Designing a minibinder against a bacterial DNA helicase

A methionine lies at the centre of the target site, on a helix whose nonpolar middle is flanked by charged residues. The target is a DNA 5'-3' helicase from Gammaproteobacteria, possibly just one domain of it, and the binder is a helical protein of 94 residues.

Target sequence: MAGNKPFNKQQAEPRERDPQVAGLKVPPHSIEAEQSVLGGLMLDNERWDDVAERVVADDFYTRPHRHIFTEMARLQESGSPIDLITLAESLERQGQLDSVGGFAYLAELSKNTPSAANISAYADIVRERAVVREMISVANEIAESRF

Starting binder: SEEEEEEEKEEMVKEAAQIMKEVIAKLQKEYEEAKEEGKDEETIKKYKSQIDKAEKVLDKLLKIIKNPKLLKRFRGSAERILALMKFLLKALNQ

Here is the predicted structure of the unmutated complex.
Amino acid sequence: MAGNKPFNKQQAEPRERDPQVAGLKVPPHSIEAEQSVLGGLMLDNERWDDVAERVVADDFYTRPHRHIFTEMARLQESGSPIDLITLAESLERQGQLDSVGGFAYLAELSKNTPSAANISAYADIVRERAVVREMISVANEIAESRF
Amino acid sequence: SEEEEEEEKEEMVKEAAQIMKEVIAKLQKEYEEAKEEGKDEETIKKYKSQIDKAEKVLDKLLKIIKNPKLLKRFRGSAERILALMKFLLKALNQ
């Protein structure tokens, strides 16, 4: 056995850097799945129940997407349709339209989502990533308190 | 086979949940010991917050395990979460 650095030769307190934990510093998410859910709801409001039974606002990774979904829920609860115009007006009334990327971003969501056919599958992806993110967050918090 | 590999991943998710239960049990024991030893209020509150957050996440994971469609989709995260939970348990054991 010549020339190789010994594997696992740690004698003192190791850093908290387990490759599995360190490799998860970027929270798992799928922007494409989130956009497909939100855009799909704008195309077909009747899919609301399918999405709402699978995800909540906090399951979305980005703050803009959490705000957008929250406002869609408000529109749905009030019996208003969810479309580009109603969503933009509702976000503007809440003072949040600029923070989500403005009318342009909402229009992009609608244009870039060709159908709502797979919306349940995308919602399941959003949920799965959110649970993994929560597991990582809790594990990191616990592990860091030990050092 | 592919079918065997996928079943193995589902068992990994279930194993991760069991390890998380063990982690919570260890935190609960440490929480009670901290109270007995008269540790300061901030330490006690920290344990309680950690336990509460871990229990909420475990509940969500158990709901995934009970739903075959969700569990099938969760297979892609199986190795990642199992490794994470094993690392955490090792850190708690010392």
């Amino acid at each position: 056995m010549a020339g190789n650095k010994p594997f696992n030769k740690q004698q003192a307190e190791p850093r908290e850097r387990d490759p599995q934990v360190a490799g998860l510093k970027v929270p798992p998410h799928s922007i494409e799945a989130e956009q497909s859910v939100l855009g799909g709801l704008m195309l077909d409001n009747e899919r609301w129940d399918d999405v709402a039974e699978r995800v909540v606002a906090d399951d979305f990774y980005t703050r803009p997407h959490r705000h957008i979904f929250t406002e869609m829920a408000r529109l749905q609860e009030s019996g208003s349709p969810i479309d580009l115009i109603t969503l933009a007006e509702s976000l503007e009334r809440q003072g949040q339209l600029d923070s989500v990327g403005g009318f342009a971003y909402l229009a992009e969501l609608s244009k870039n989502t060709p159908s709502a056919a797979n919306i349940s599958a995308y919602a399941d992806i959003v949920r799965e990533r959110a649970v993994v993110r929560e597991m990582i967050s809790v594990a990191n918090e616990i592990a860091e308190s030990r050092f | 086979s592919e079918e065997e590999e996928e079943e193995e991943k589902e068992e990994m998710v279930k194993e991760a949940a069991q390890i998380m239960k063990e982690v919570i049990a260890k935190l609960q024991k440490e929480y009670e010991e901290a109270k007995e030893e008269g540790k300061d209020e901030e330490t006690i509150k920290k344990y309680k917050s950690q336990i509460d957050k871990a229990e909420k996440v475990l509940d969500k994971l158990l709901k995934i395990i009970k739903n075959p469609k969700l569990l099938k989709r969760f297979r892609g995260s199986a190795e990642r979460i199992l490794a994470l939970m094993k690392f955490l348990l090792k850190a708690l054991n010392q």

All structures and binding effects here are computed, and however plausible, none has been measured. Residues numbered above 100, such as that methionine, Met135, are the target's; lower numbers are the binder's unless stated otherwise. Each variant is made from and compared with the working design, the best so far, and its substitutions are dropped unless said to be kept.

1. What does I64K+L88N do, given that Ile64 rests against Val131 and Leu88 against Ala139, Ile142 and Ala143? Prediction: the variant underperforms badly in silico. It cannot be placed on the target reliably, so its contacts are unknown. Making both nonpolar positions polar may remove too much hydrophobic surface.

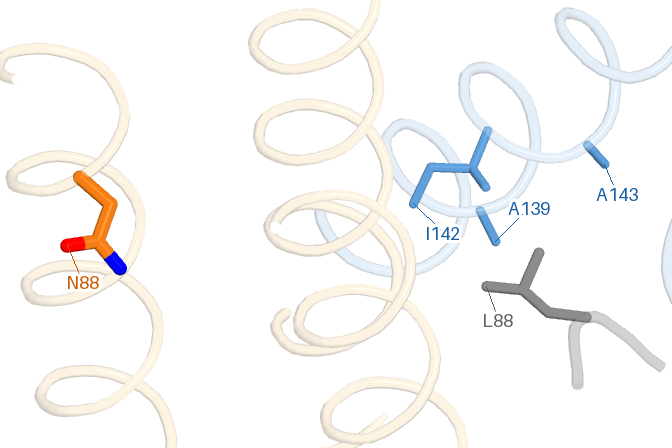
L88N, with the variant overlaid on the earlier pose, shows the old side chain in gray, the new in orange and target Ala139, Ile142 and Ala143 in blue. Dashes in these pictures mark polar contacts in a single prediction; the text goes by what most predictions agree on, which may be fewer bonds.

2. How does L84K+L88N fare, where the same asparagine accompanies a change to Leu84, a neighbour of Met135, Ile136 and Ala139? Prediction: computed affinity is about unchanged. Lys84 still touches Ile136 and Ala139 and hydrogen-bonds to Asn140, while Asn88 bonds to the Ala139 backbone. Since asparagine can be accommodated here, suspicion for the previous result shifts toward I64K.

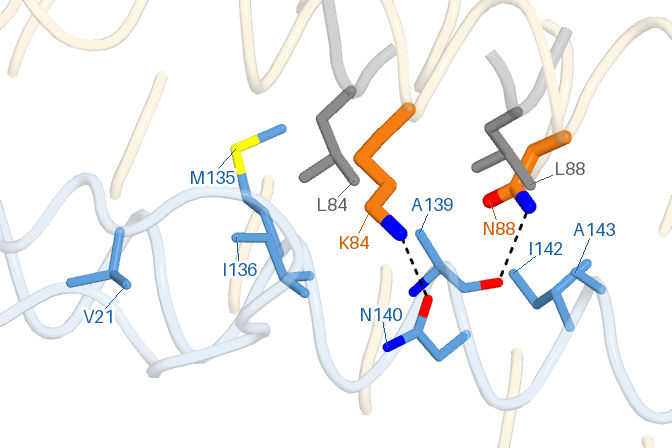
L84K+L88N is shown beside target Met135, Ile136, Ala139, Asn140 and Ile142.

3. What follows from Q50N+L88Y, which enlarges Leu88 beside Ala139 and shortens a glutamine that touches Glu141 and Ile142 and hydrogen-bonds to Ser145? Prediction: modelled affinity is much lower. Asn50 keeps the Ser145 bond but loses Glu141. Tyr88 bonds to Asn140 and the Ala139 backbone but leaves Ile142, and Ile64 loses Val131. The bulky ring may disturb how the helices meet.

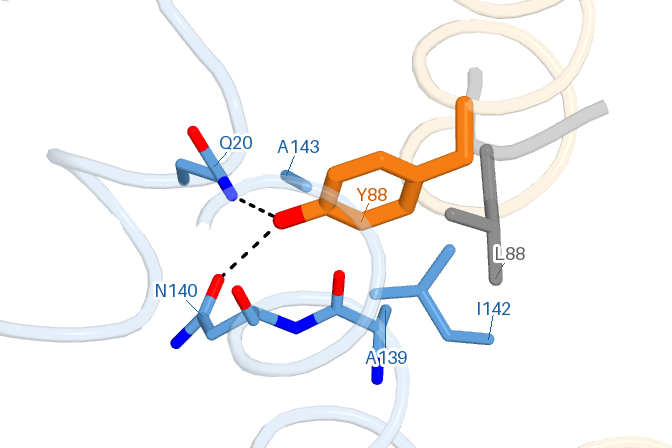
L88Y is shown with target Ala139, Asn140, Ile142 and Ala143.

4. Ile64 touches Val131, and Phe74 lies over Glu128, Val131 and Val132, so what happens with I64K+F74R? Prediction: this variant comes out far behind. Lys64 forms a salt bridge with Glu128, but Arg74 finds no lasting partner. A new charge pair apparently cannot replace nonpolar cover over the valines.

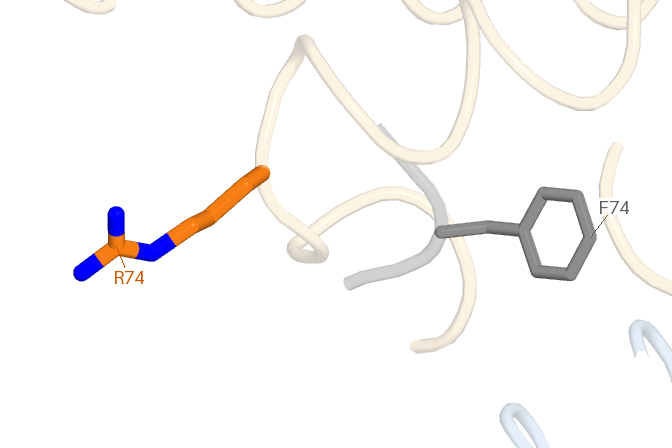
F74R is shown with the old binder overlaid on the new pose and no target residue near enough to draw.

5. What of F87K+L88M, where Phe87 only grazes Ala143 and Leu88 spans Ala139, Ile142 and Ala143? Prediction: computed affinity decreases. Lys87 makes no stable contact, and Met88 trades Ala143 for Val138. Leu27, Ile64 and Leu70 lose contacts too, suggesting a looser fit along the site.

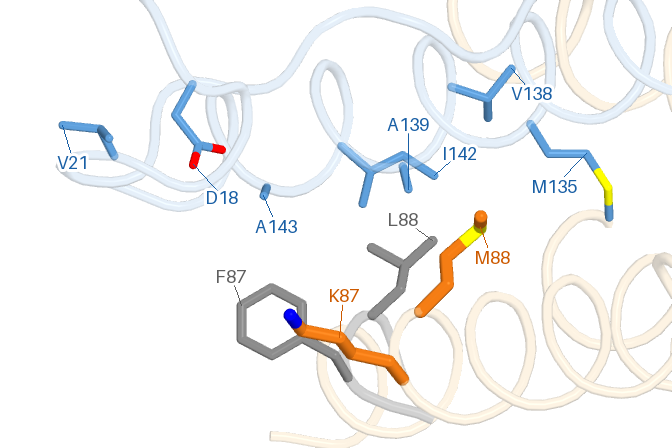
F87K+L88M is shown near target Val138, Ala139, Ile142 and Ala143.

6. How does K53P+K60N do, removing the salt bridges from Lys53 to Glu141 and from Lys60 to Glu134? Prediction: the pair is tolerated in silico, with no real change. Pro53 only brushes the target, while Asn60 touches Val131 and hydrogen-bonds to Arg127. Relieving repulsion between Lys60 and Arg127 may offset the lost bridges and proline's usual cost in a helix.

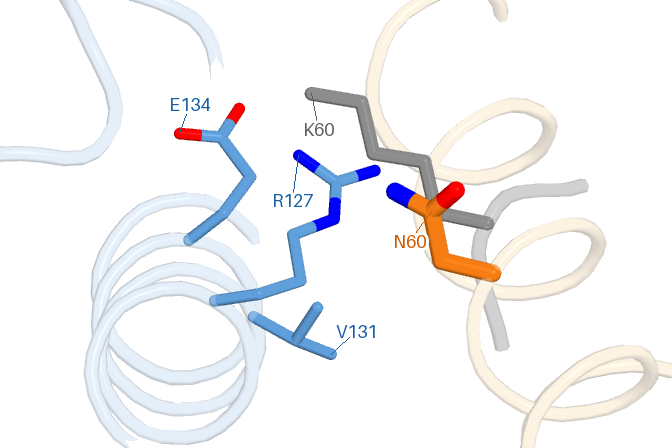
K60N is shown with target Arg127, Val131 and Glu134.

7. What comes of L84I+L88A, which alters the leucines covering the stretch from Met135 to Ala143? Prediction: modelled affinity is higher, and this becomes the working design. Ile84 touches Ile136 and Ala88 touches Ala139. Phe87 now meets Ala143, Leu92 reaches Ile142 and Arg73 pairs with Glu128, although Gln50 loses its contacts. More compact side chains may let the binder's third helix settle better, but neither substitution can be credited alone.

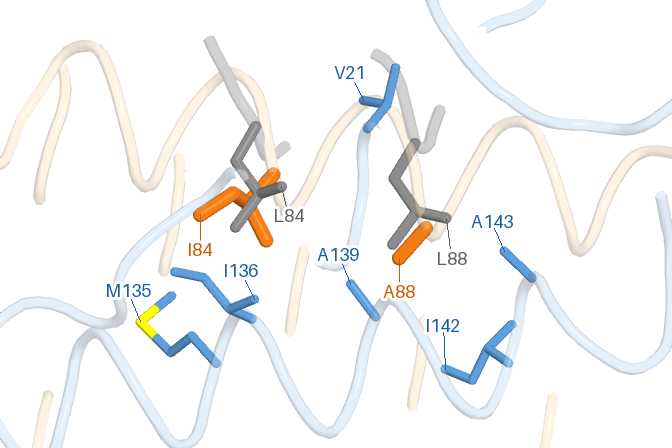
L84I+L88A is shown against target Met135, Ile136, Ala139, Ile142 and Ala143.

8. With Arg73 salt-bridged to Asp124 and Glu128, and Phe74 against Glu128 and Val132, what does R73N+F74H bring? Prediction: computed affinity decreases sharply. Asn73 only hydrogen-bonds to Asp124, and His74 keeps Glu128 but loses Val132. Giving up the bridges and the nonpolar ring together is the likely cost.

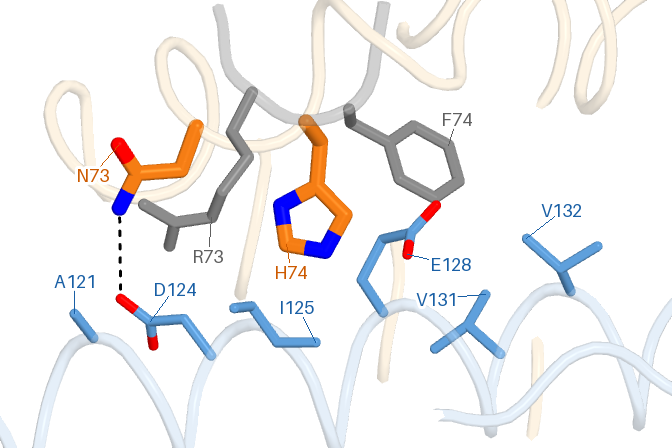
R73N+F74H is shown with target Asp124, Glu128, Val131 and Val132.

9. What is the effect of K60T+F87Y, when Lys60 contacts Arg127, Val131 and Glu134, and Phe87 contacts Ala143 and Phe147? Prediction: the variant comes out roughly level. Thr60 touches Met135, and Tyr87 keeps the old ring's partners while adding target Leu24. These gains may balance the lost Glu134 salt bridge.

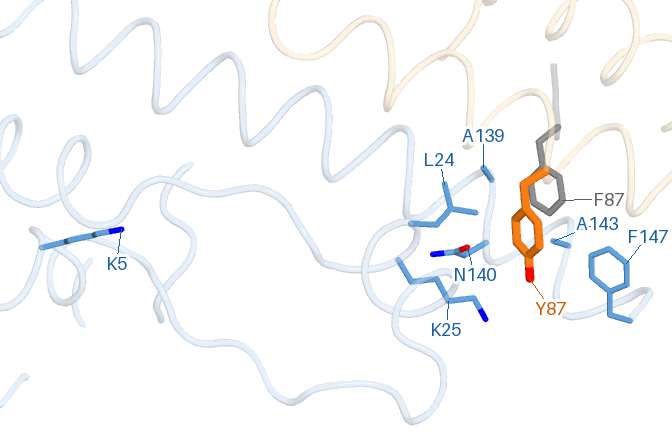
F87Y is shown among target Leu24, Ala143 and Phe147.

10. How does R73Y+I81W fare, replacing the arginine at Asp124 and Glu128 and the isoleucine against Val132 and Met135? Prediction: the pair is very damaging in silico. Tyr73 touches Asp124 and target Arg54, Trp81 lies on Val131 and Met135, and Phe74 loses Val132. Tryptophan may be too large for this central position.

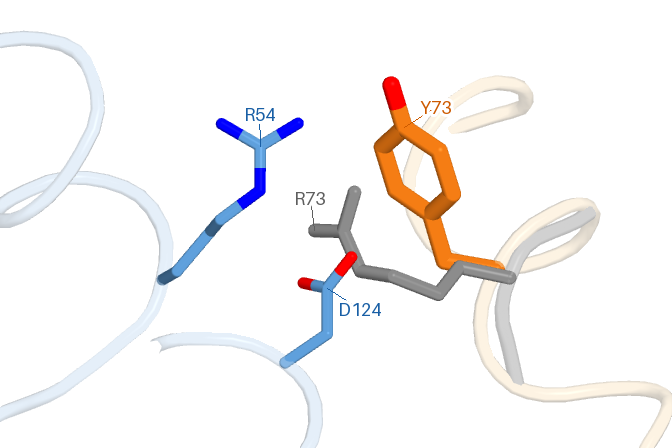
R73Y is shown with target Arg54 and Asp124, the old binder overlaid on the new pose.

11. Lys46 skims Ser145 and Val57 sits against Glu134 and Met135, so what does K46L+V57Y do? Prediction: modelled affinity is lower. Leu46 remains peripheral, while Tyr57 exchanges Met135 for Val138. The ring probably fits beside the methionine less well than valine does.

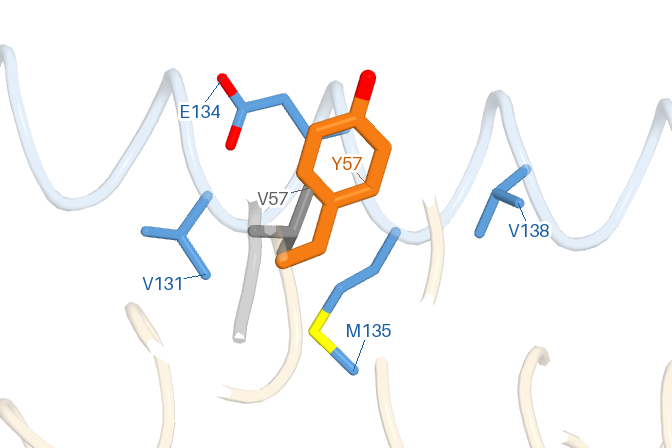
V57Y is shown with target Val131, Glu134, Met135 and Val138.

12. What about V23S+R73F, where Val23 grazes Ile142 and Arg73 pairs with Asp124 and Glu128? Prediction: the variant underperforms in silico. Ser23 has no persistent contact, and Phe73 lies along Asp124, Ile125 and Glu128. The ring may suit this acidic patch poorly, or serine may weaken the binder's own packing; the contacts do not settle it.

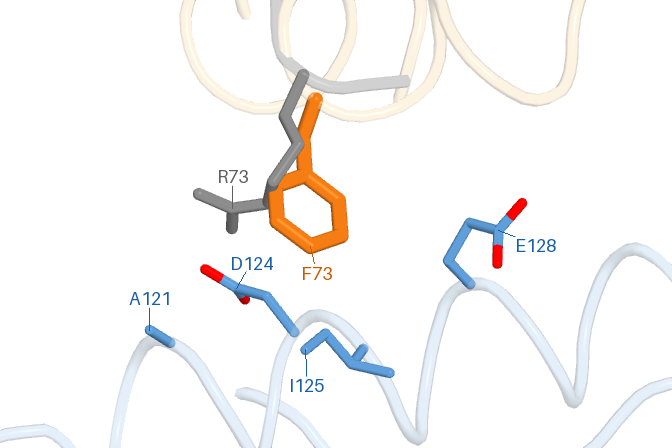
R73F is shown beside target Ala121, Asp124, Ile125 and Glu128.

13. What happens with E30I+L92P, given Glu30's salt bridge to Arg146 and Leu92's contact with Ile142? Prediction: computed affinity is far lower. Ile30 touches Phe147 instead, and Pro92 hardly reaches the target. The lost bridge, the lost packing and proline's tendency to disrupt helices could all contribute.

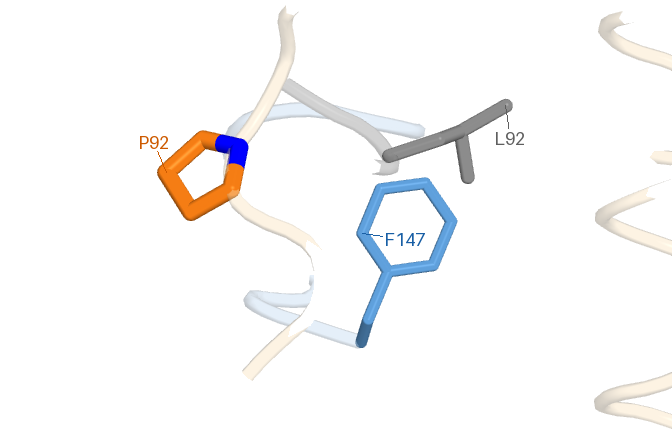
L92P is shown near target Phe147, the old binder overlaid on the new pose.

14. How does K60V+A88I compare, removing the lysine at Arg127, Val131 and Glu134 and enlarging the alanine facing Ala139? Prediction: modelled affinity stays about the same. Val60 makes only glancing contact, while Ile88 reaches both Ala139 and Ile142. Position 88 seems to have room for more than a methyl group.

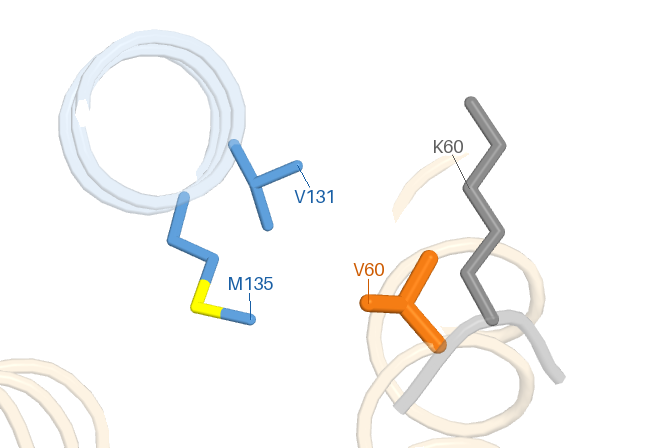
K60V is shown with target Val131 and Met135, the old binder overlaid on the new pose.

15. What results from R73I+K86R, when Arg73 bridges to Asp124 and Glu128 and Lys86 has no regular target partner? Prediction: the variant outperforms the working design in silico, and both substitutions are kept. Ile73 rests against the same acidic residues without salt bridges, and Arg86 stays unengaged. Gln50 regains Glu141 and Ile142, and Val57 trades Glu134 for Val138. Compact packing at position 73 is the likelier cause, though no variant isolates it.

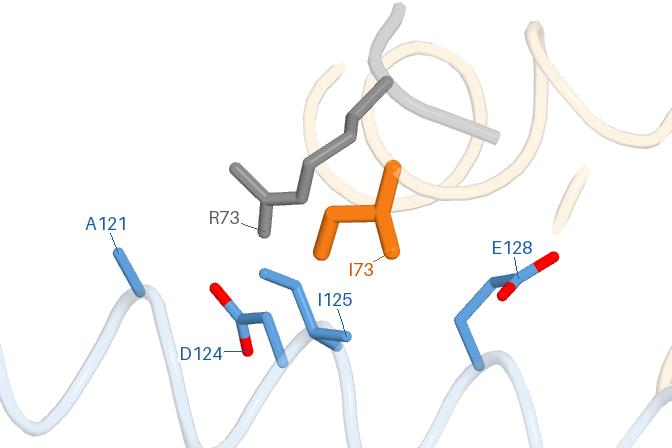
R73I is shown beside target Ala121, Asp124, Ile125 and Glu128.

16. What does F74Y+F87I change, with Phe74 on Glu128 and Val131, and Phe87 on target Pro19, Ala139 and Ala143? Prediction: computed affinity is essentially unchanged. Tyr74 keeps the old contacts and adds Val132, while Ile87 scarcely meets the target. Gains at Val132 and around Phe147 may make up for the lost ring.

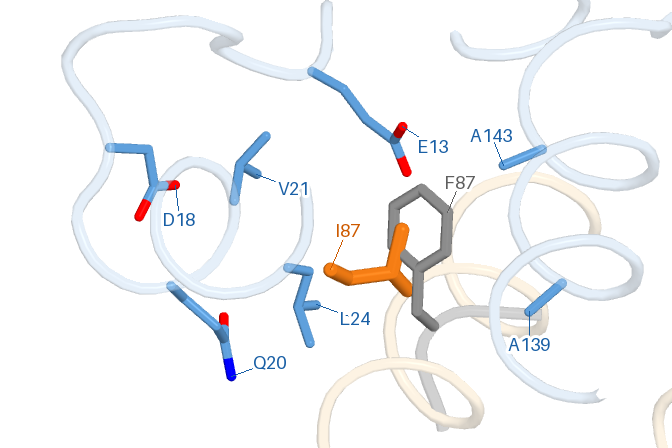
F87I is shown with target Leu24, Ala139 and Ala143.

The best design overall is variant 15, which carries R73I+L84I+K86R+L88A. Its predicted affinity is higher than that of the starting binder, and its interface is modelled with confidence.

Final binder: SEEEEEEEKEEMVKEAAQIMKEVIAKLQKEYEEAKEEGKDEETIKKYKSQIDKAEKVLDKLLKIIKNPKLLKIFRGSAERILAIMRFALKALNQ

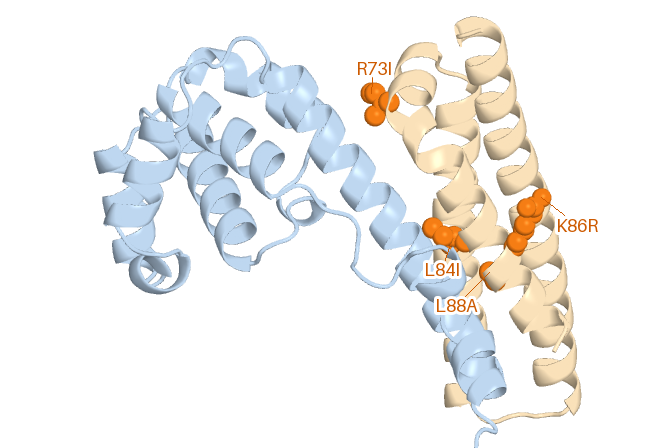
The final complex shows the target in pale blue, the binder in pale orange and the side chains changed from the start as orange spheres.

The predictions favor a compact nonpolar face along the target helix. Binder Val57, Leu61, Ile81, Ile84 and Met85 surround Met135, Ala88 faces Ala139, and Leu27 and Leu92 cover Ile142. At one end, they favor phenylalanine or tyrosine at position 74, by Val131 and Val132, and isoleucine at 73, where salt bridges appear dispensable. At the other, they favor keeping Glu30 opposite Arg146. Position 60 accepts several uncharged side chains, and 87 accepts tyrosine or isoleucine.

Because the substitutions come in pairs, the warnings are inferences. The predictions disfavor variants with large rings at 57, 73, 81 or 88, lysine at 64, arginine or histidine at 74, or proline at 92. Above all, they favor preserving close nonpolar packing over adding a hydrogen bond or salt bridge at its expense.